Nanobody recognition of the chaperone NapD

The target is the chaperone NapD from Burkholderiales: MTLPPTSGSSPPAELAPEIHIAGVLVHCRPAALARVERSVAALERAEPFQSSDDGKLVVVVESASSAGVVETIDAMRELPGVLDVSLVYQHAEPASSLEQEIDP

The starting nanobody, numbered sequentially along its chain, is: QVQLVESGGGLVQAGGSLRLSCAASGFDVDVWRMEWYRQAPGKEREGLAILHAGGHGTRYADSVKGRFTISRDNAKNTVYLQMNSLKPEDTAVYYCNVLMLEPNFRLRRYWGQGTQVTVSA

Predicted structure:
């Protein structure tokens, strides 16, 4: 994993792009679940993955930066019907990781 | 174990159509996020189409919207990419992948080996 470029100069062209992927647990009232799922699905960087009738929703957040993940989590906390948002899991991977998995 | 096998690639004339298949084993294609990507020689891989987890619909890259369609057949546990109005710039190796939430709440991405699509002028 490479560190992000520092401020004050152009990022070096040789830095590999990264994809940040987070698993997020959203709690809402059961009656709000369908609305919260739709609202989450409308967010640019978020996707509902699994839900339960008791108001728990697992959301995957994907962004080019950790700041984008945080912004998306903060946006979910502001959605009507959301009681709590917890980051469960996060990692970063290189955008080109596919090449290593497909080598014959 | 999780496995993805792409097929259906080949040589096709510009303006033609091709249907790619992604046969999955070890998981159900209707539960998790399924994606198609491509990578042309010397270029970064490009995400093309997403079949969202849990029936939340599809999304397409602007470069293929209106020409490509992702779909699934749950009985065959297979995801498809229907490619219409193909252009020489669609020439690439095409890959499918799945993004899964594993029991320890870790997100894992599994890739197929890819299938070559070549579009001649």
């Amino acid at each position: 994993m490479t560190l992000p470029p520092t401020s004050g100069s152009s990022p070096p062209a040789e830095l590999a792009p990264e994809i940040h992927i987070a698993g997020v647990l959203v709690h809402c009232r059961p009656a709000a679940l369908a609305r919260v799922e739709r609202s989450v699905a409308a967010l640019e960087r978020a996707e509902p993955f699994q839900s339960s009738d008791d108001g728990k929703l697992v959301v995957v957040v994907e962004s080019a930066s950790s700041a984008g993940v945080v912004e998306t989590i903060d946006a979910m906390r502001e959605l009507p019907g959301v009681l709590d948002v917890s980051l469960v899991y996060q990692h970063a991977e290189p955008a080109s990781s596919l090449e290593q998995e497909i080598d014959p | 174990q999780v496995q993805l096998v792409e097929s259906g690639g080949g040589l096709v004339q510009a303006g033609g159509s091709l249907r790619l298949s992604c046969a999955a084993s070890g998981f159900d294609v209707d539960v998790w996020r399924m994606e198609w990507y491509r990578q042309a020689p010397g270029k970064e891989r490009e995400g093309l189409a997403i079949l969202h987890a849990g029936g939340h619909g599809t999304r397409y890259a602007d470069s293929v919207k209106g020409r490509f369609t992702i779909s699934r057949d749950n009985a065959k546990n297979t995801v498809y990419l229907q490619m219409n109005s193909l252009k020489p710039e669609d020439t690439a190796v095409y890959y499918c992948n799945v993004l899964m939430l594993e029991p320890n709440f870790r997100l894992r991405r599994y890739w197929g080996q890819g299938t070559q699509v070549t579009v001649s002028a």

All structures here are models, and every binding outcome is a prediction drawn from a modeled interface, not a measurement.

1. L107Q, in CDR3, is predicted to bind worse than the starting design, which is the first incumbent. The mutation trades a hydrophobic side chain for a polar amide. Neither nanobody can be placed reliably on the target, so contacts cannot explain the difference.

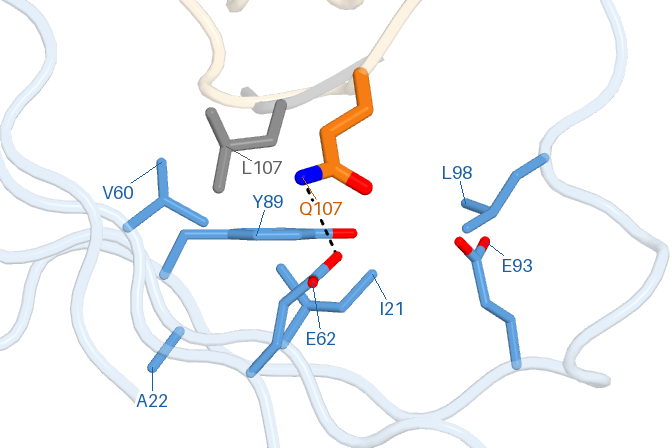
L107Q near target Ile21, Val60, Glu62 and Tyr89, with the old side chain gray, the new one orange and target residues blue. These views use one predicted model apiece and draw its polar contacts as dashes; the description keeps to bonds found in a majority of the models.

2. With G54E/L107H, predicted affinity falls relative to the start. CDR2 gains an acid and CDR3 an imidazole ring, but the binding mode remains uncertain and the two effects cannot be separated.

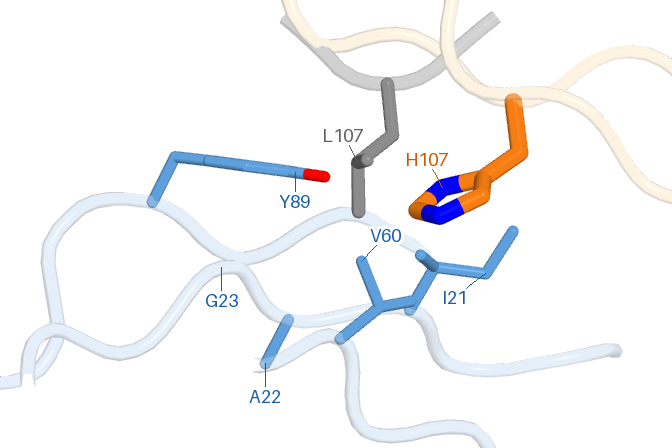
L107H with target Ile21, Ala22, Gly23, Val60 and Tyr89.

3. H52E/N104G scores below the starting design. It adds negative charge to CDR2 and removes a side chain from CDR3. No dependable complex emerges to show which matters.

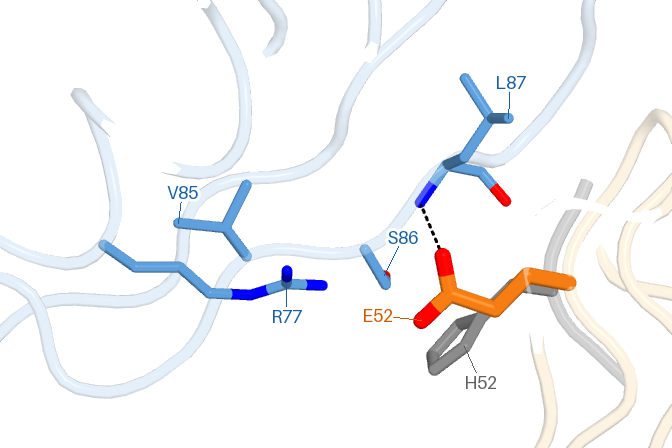
H52E with target Arg77, Val85, Ser86 and Leu87, the old binder superimposed on the new pose.

4. G54A is predicted to bind more weakly than the start. The added methyl group restricts the CDR2 backbone, but with the docking still unresolved, the cause is unknown.

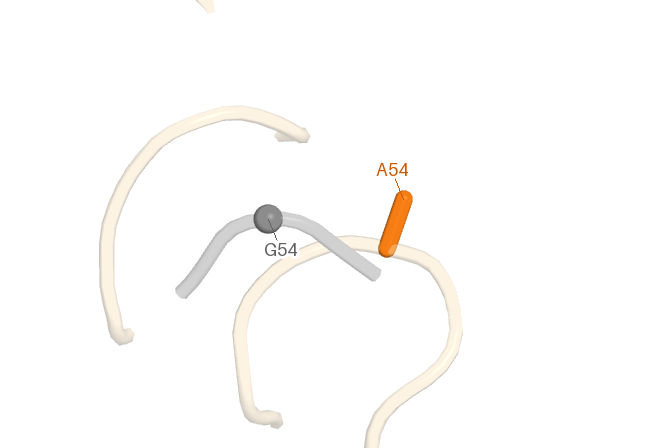
G54A, with no target residue near enough to draw.

5. H52K scores above the starting design and becomes the incumbent. The nanobody now adopts a credible pose, with Lys52 lying against the target's Glu47. A flexible, positively charged side chain plausibly suits this acidic neighbor, although the model shows packing and no salt bridge.

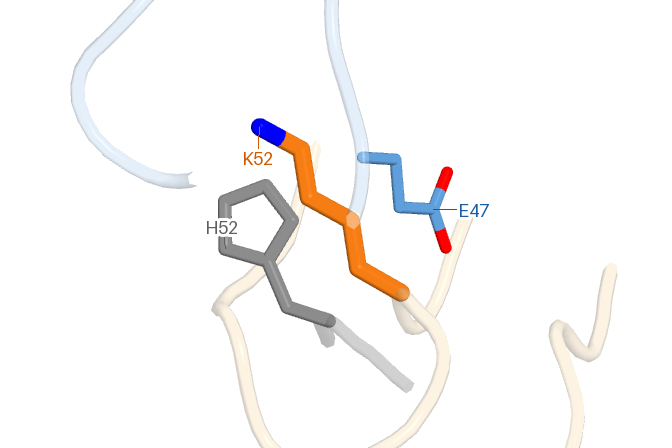
H52K beside target Glu47.

6. N104G, now made alone on the H52K background, leaves computed binding about level. Neither asparagine nor glycine keeps a lasting contact with the target, which fits the neutral result even though the pose moves. The incumbent retains Asn104.

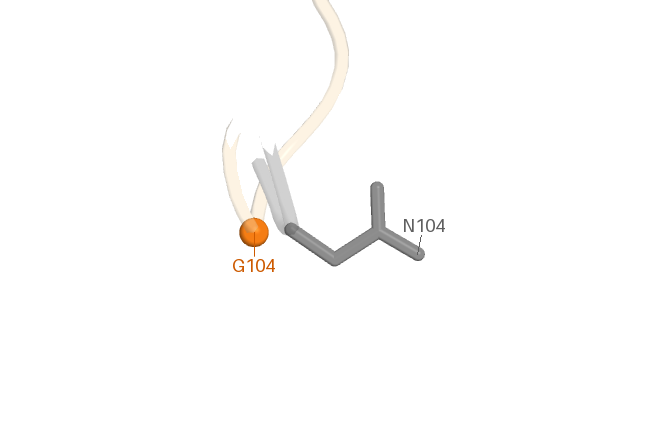
N104G, the old binder superimposed on the new pose, with no target residue in drawing range.

7. L101I scores about the same as the incumbent and is not kept. Leu101 in CDR3 rests on the target's Val58, and isoleucine reaches Phe49 as well. Meanwhile, the binder's Leu107 gives up Phe49 for the target's Ile21. The two isomers seem to redistribute hydrophobic contact with little net gain.

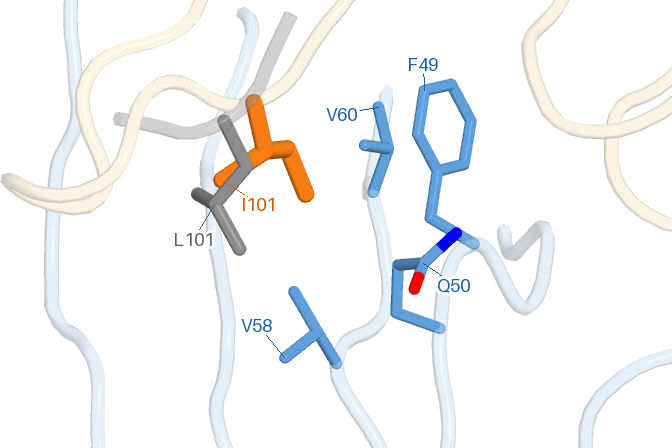
L101I among target Phe49, Gln50, Val58 and Val60.

8. For L107K/R109K, computed binding goes down. Leu107 lies against the target's Phe49, Val60 and Tyr89, whereas lysine, in an altered pose, meets Ile21 and forms a salt bridge with Glu62. The salt bridge from Arg109 to target Glu93 disappears, and Lys109 only grazes target Ile102. The binder's Leu101 also slides from Val58 to Phe49 and Val60. The new ion pair apparently fails to repay the losses, but neither mutation can be blamed alone.

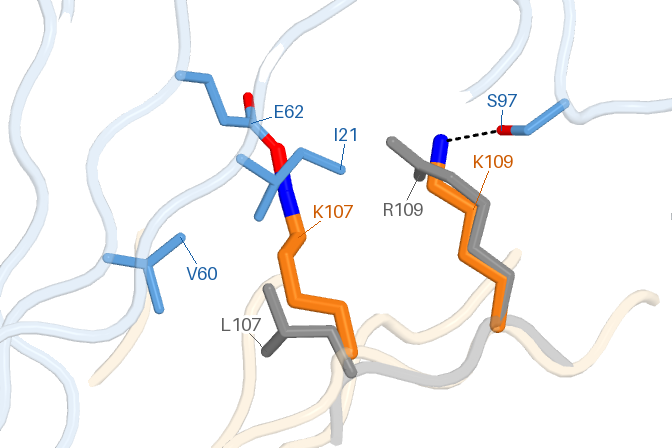
L107K/R109K with target Ile21, Val60, Glu62 and Ser97, the old binder superimposed on the new pose.

9. G54M/F105L is predicted to bind better, and both mutations join H52K in the incumbent. Gly54 has no persistent partner, while methionine stretches across the target's Glu37, Pro48, Phe49 and Gln50. At position 105, phenylalanine touches target Val58 and Val88, and the smaller leucine keeps only Val88. The surface buried by the pliable methionine is an attractive explanation, though neither mutation is tested alone.

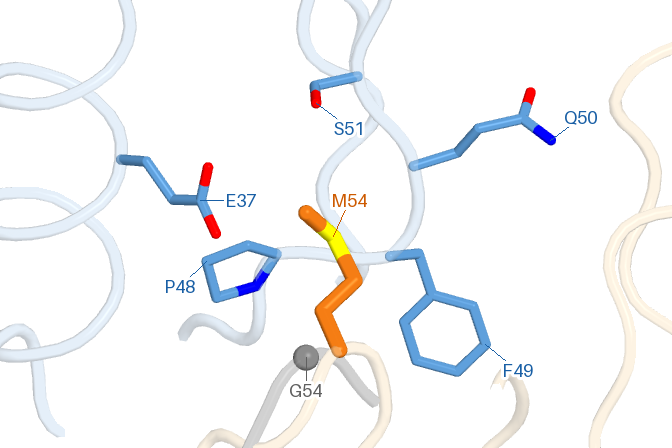
G54M with target Glu37, Pro48, Phe49, Gln50 and Ser51.

10. K52H/R106M scores below the incumbent. The pose adjusts, with His52 staying against target Glu47 and adding a hydrogen bond to it, while Met106 leans on target Tyr89 as arginine does. The contacts alone do not account for the decline. Both mutations remove positive charge, which may be costly against an acidic target.

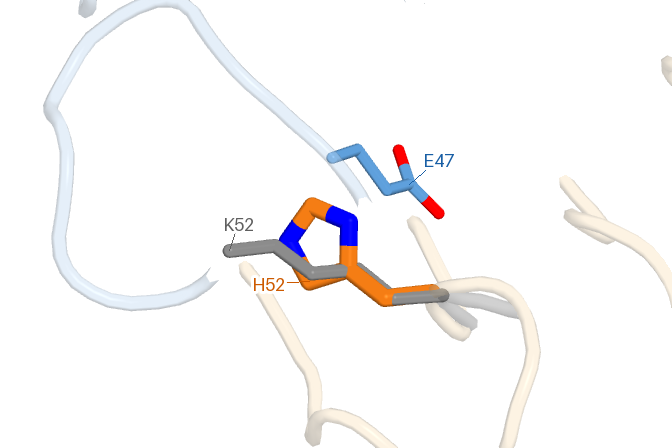
K52H beside target Glu47.

11. K52Y makes predicted affinity fall sharply. Tyrosine still touches the target's Glu47, but the nanobody is repositioned and its His56 no longer rests on target Glu37. Contact with Glu47 is evidently not enough: a bulky neutral ring probably lacks both the charge and the adaptability of lysine.

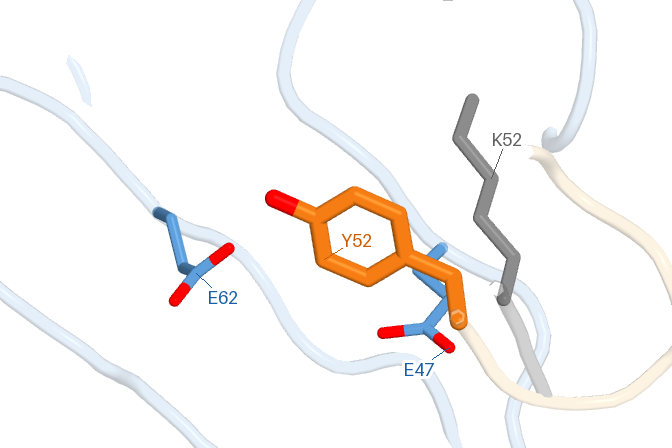
K52Y with target Glu47 and Glu62.

12. K52E is predicted to bind far more weakly than the incumbent. The variant has no reliable binding mode. A carboxylate in place of Lys52 would face the target's Glu47, so repulsion is a likely cause. Together, the histidine, tyrosine and glutamate results suggest that this position prefers a positive charge.

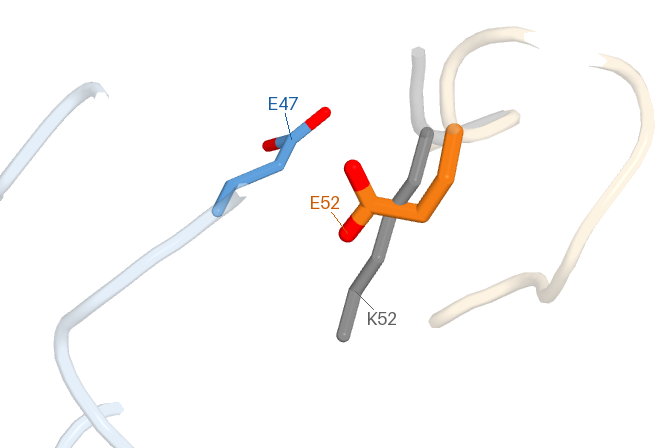
K52E with target Glu47, the variant superimposed on the earlier design's pose.

13. With M54D, computed binding drops steeply. Aspartate holds none of methionine's contacts with target Glu37, Pro48, Phe49 and Gln50. As the pose changes, the binder's Ala53 leaves Phe49, and His56 loses both its packing and its hydrogen bond with Glu37. A short acid seems ill suited to a partly nonpolar patch bordered by glutamate, and the disruption spreads along CDR2.

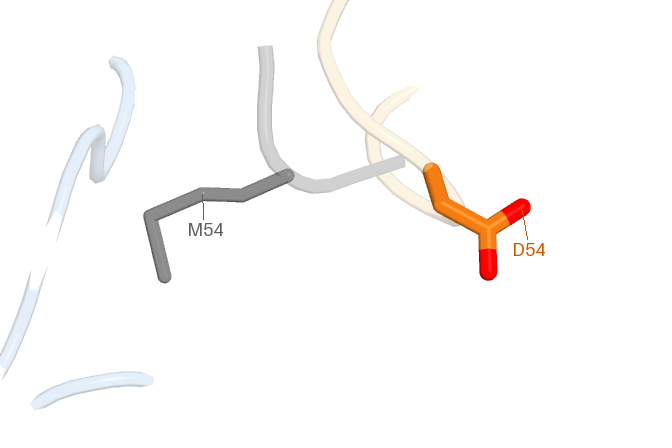
M54D, the old binder superimposed on the new pose, with no target residue close enough to show.

14. L107P is predicted to bind more tightly and is carried into the incumbent. Leucine's contacts with target Phe49, Val60 and Tyr89 vanish, including a backbone hydrogen bond to Tyr89, and proline settles on the strand formed by Ile21, Ala22 and Gly23. In the new pose, the binder's Leu101 takes up Val60, Arg106 hydrogen bonds to Tyr89, and Arg109 forms a salt bridge with Glu62. Proline's rigid ring may shape CDR3 so that its neighbors engage the target better.

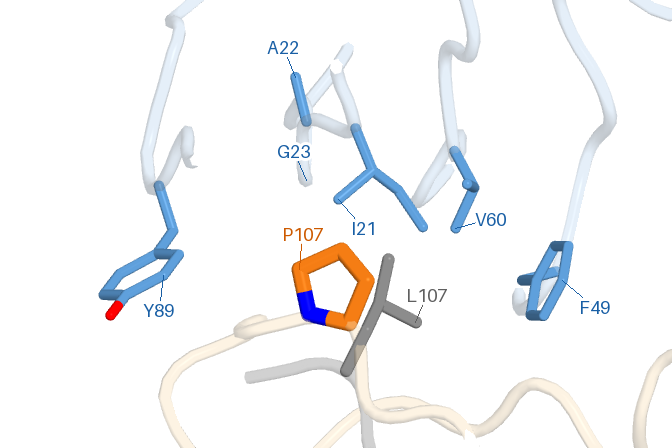
L107P with target Ile21, Ala22, Gly23, Phe49, Val60 and Tyr89.

15. Predicted affinity falls with A53K. Ala53 touches target Phe49 and hydrogen bonds through its backbone to Glu47. Lysine stays on Phe49 but bonds to that residue's backbone instead. The nanobody moves, bringing its Arg33, Arg59 and Leu101 into new contacts with target Glu47, Glu44 and Gln50, respectively, while Met54 loses Pro48, Phe49 and Gln50. The longer side chain appears to dislodge its neighbor, so added positive charge does not help everywhere.

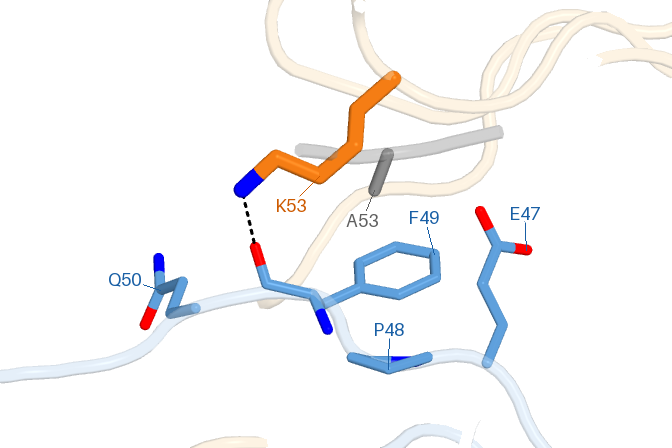
A53K with target Glu47, Pro48, Phe49 and Gln50.

16. L101K scores far below the incumbent. Lysine meets the same target residues as leucine, Phe49, Val58 and Val60, but brings a charge into this hydrophobic patch, probably at a high cost in lost hydration. The pose also changes, pulling the binder's Leu105 off Val58 and Val88, and Pro107 off Ala22. Unlike isoleucine, lysine seems unable to stand in for leucine here.

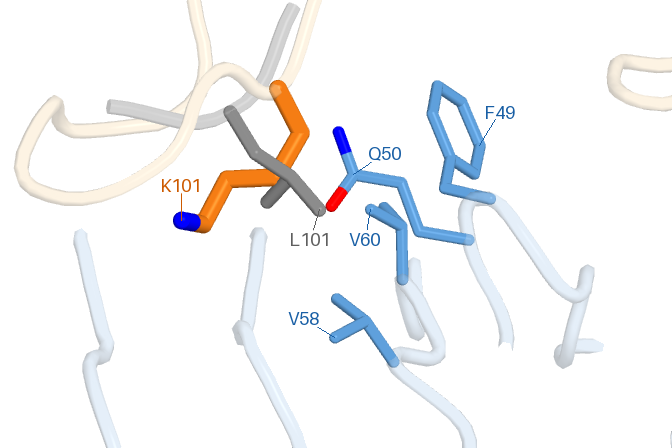
L101K among target Phe49, Gln50, Val58 and Val60.

The best design overall carries H52K/G54M/F105L/L107P. It is predicted to bind far better than the start, and its modeled interface is of moderate confidence.

Its sequence is: QVQLVESGGGLVQAGGSLRLSCAASGFDVDVWRMEWYRQAPGKEREGLAILKAMGHGTRYADSVKGRFTISRDNAKNTVYLQMNSLKPEDTAVYYCNVLMLEPNLRPRRYWGQGTQVTVSA

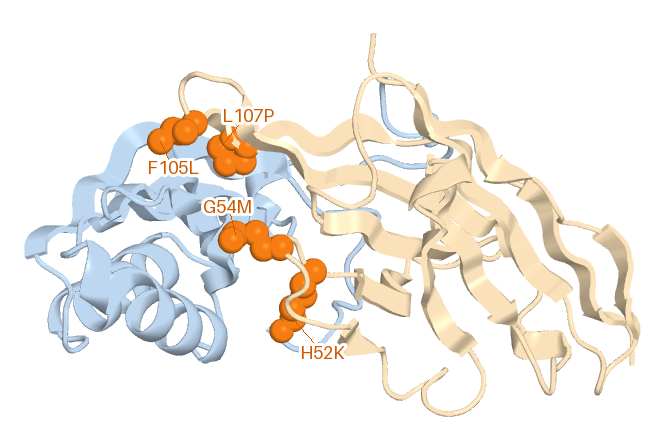
The final complex, with the target pale blue, the binder pale orange and side chains that differ from the start as orange spheres.

The predictions favor a binder that covers the hydrophobic face of NapD's strands and complements the surrounding glutamates. Target Phe49 is central, contacted by the binder's Trp32, Arg33, Ala53, Met54, Leu99 and Leu101. In CDR3, position 101 wants an aliphatic side chain over Phe49, Val58 and Val60, with Leu105 reaching Val58 and Val88, proline at 107 against Ile21 to Gly23, and Arg106 bonding to Tyr89. In CDR2, the models prefer lysine at 52 beside Glu47, a small residue at 53, and a long nonpolar one at 54 across Pro48 to Gln50, with His56 bonding to Glu37. The binder's Arg33 pairs with target Glu47 and Glu62, and Arg109 with Glu62, although neither arginine is varied alone. The same predictions argue against acids at 52 or 54, tyrosine at 52, lysine at 53, and a buried charge at 101.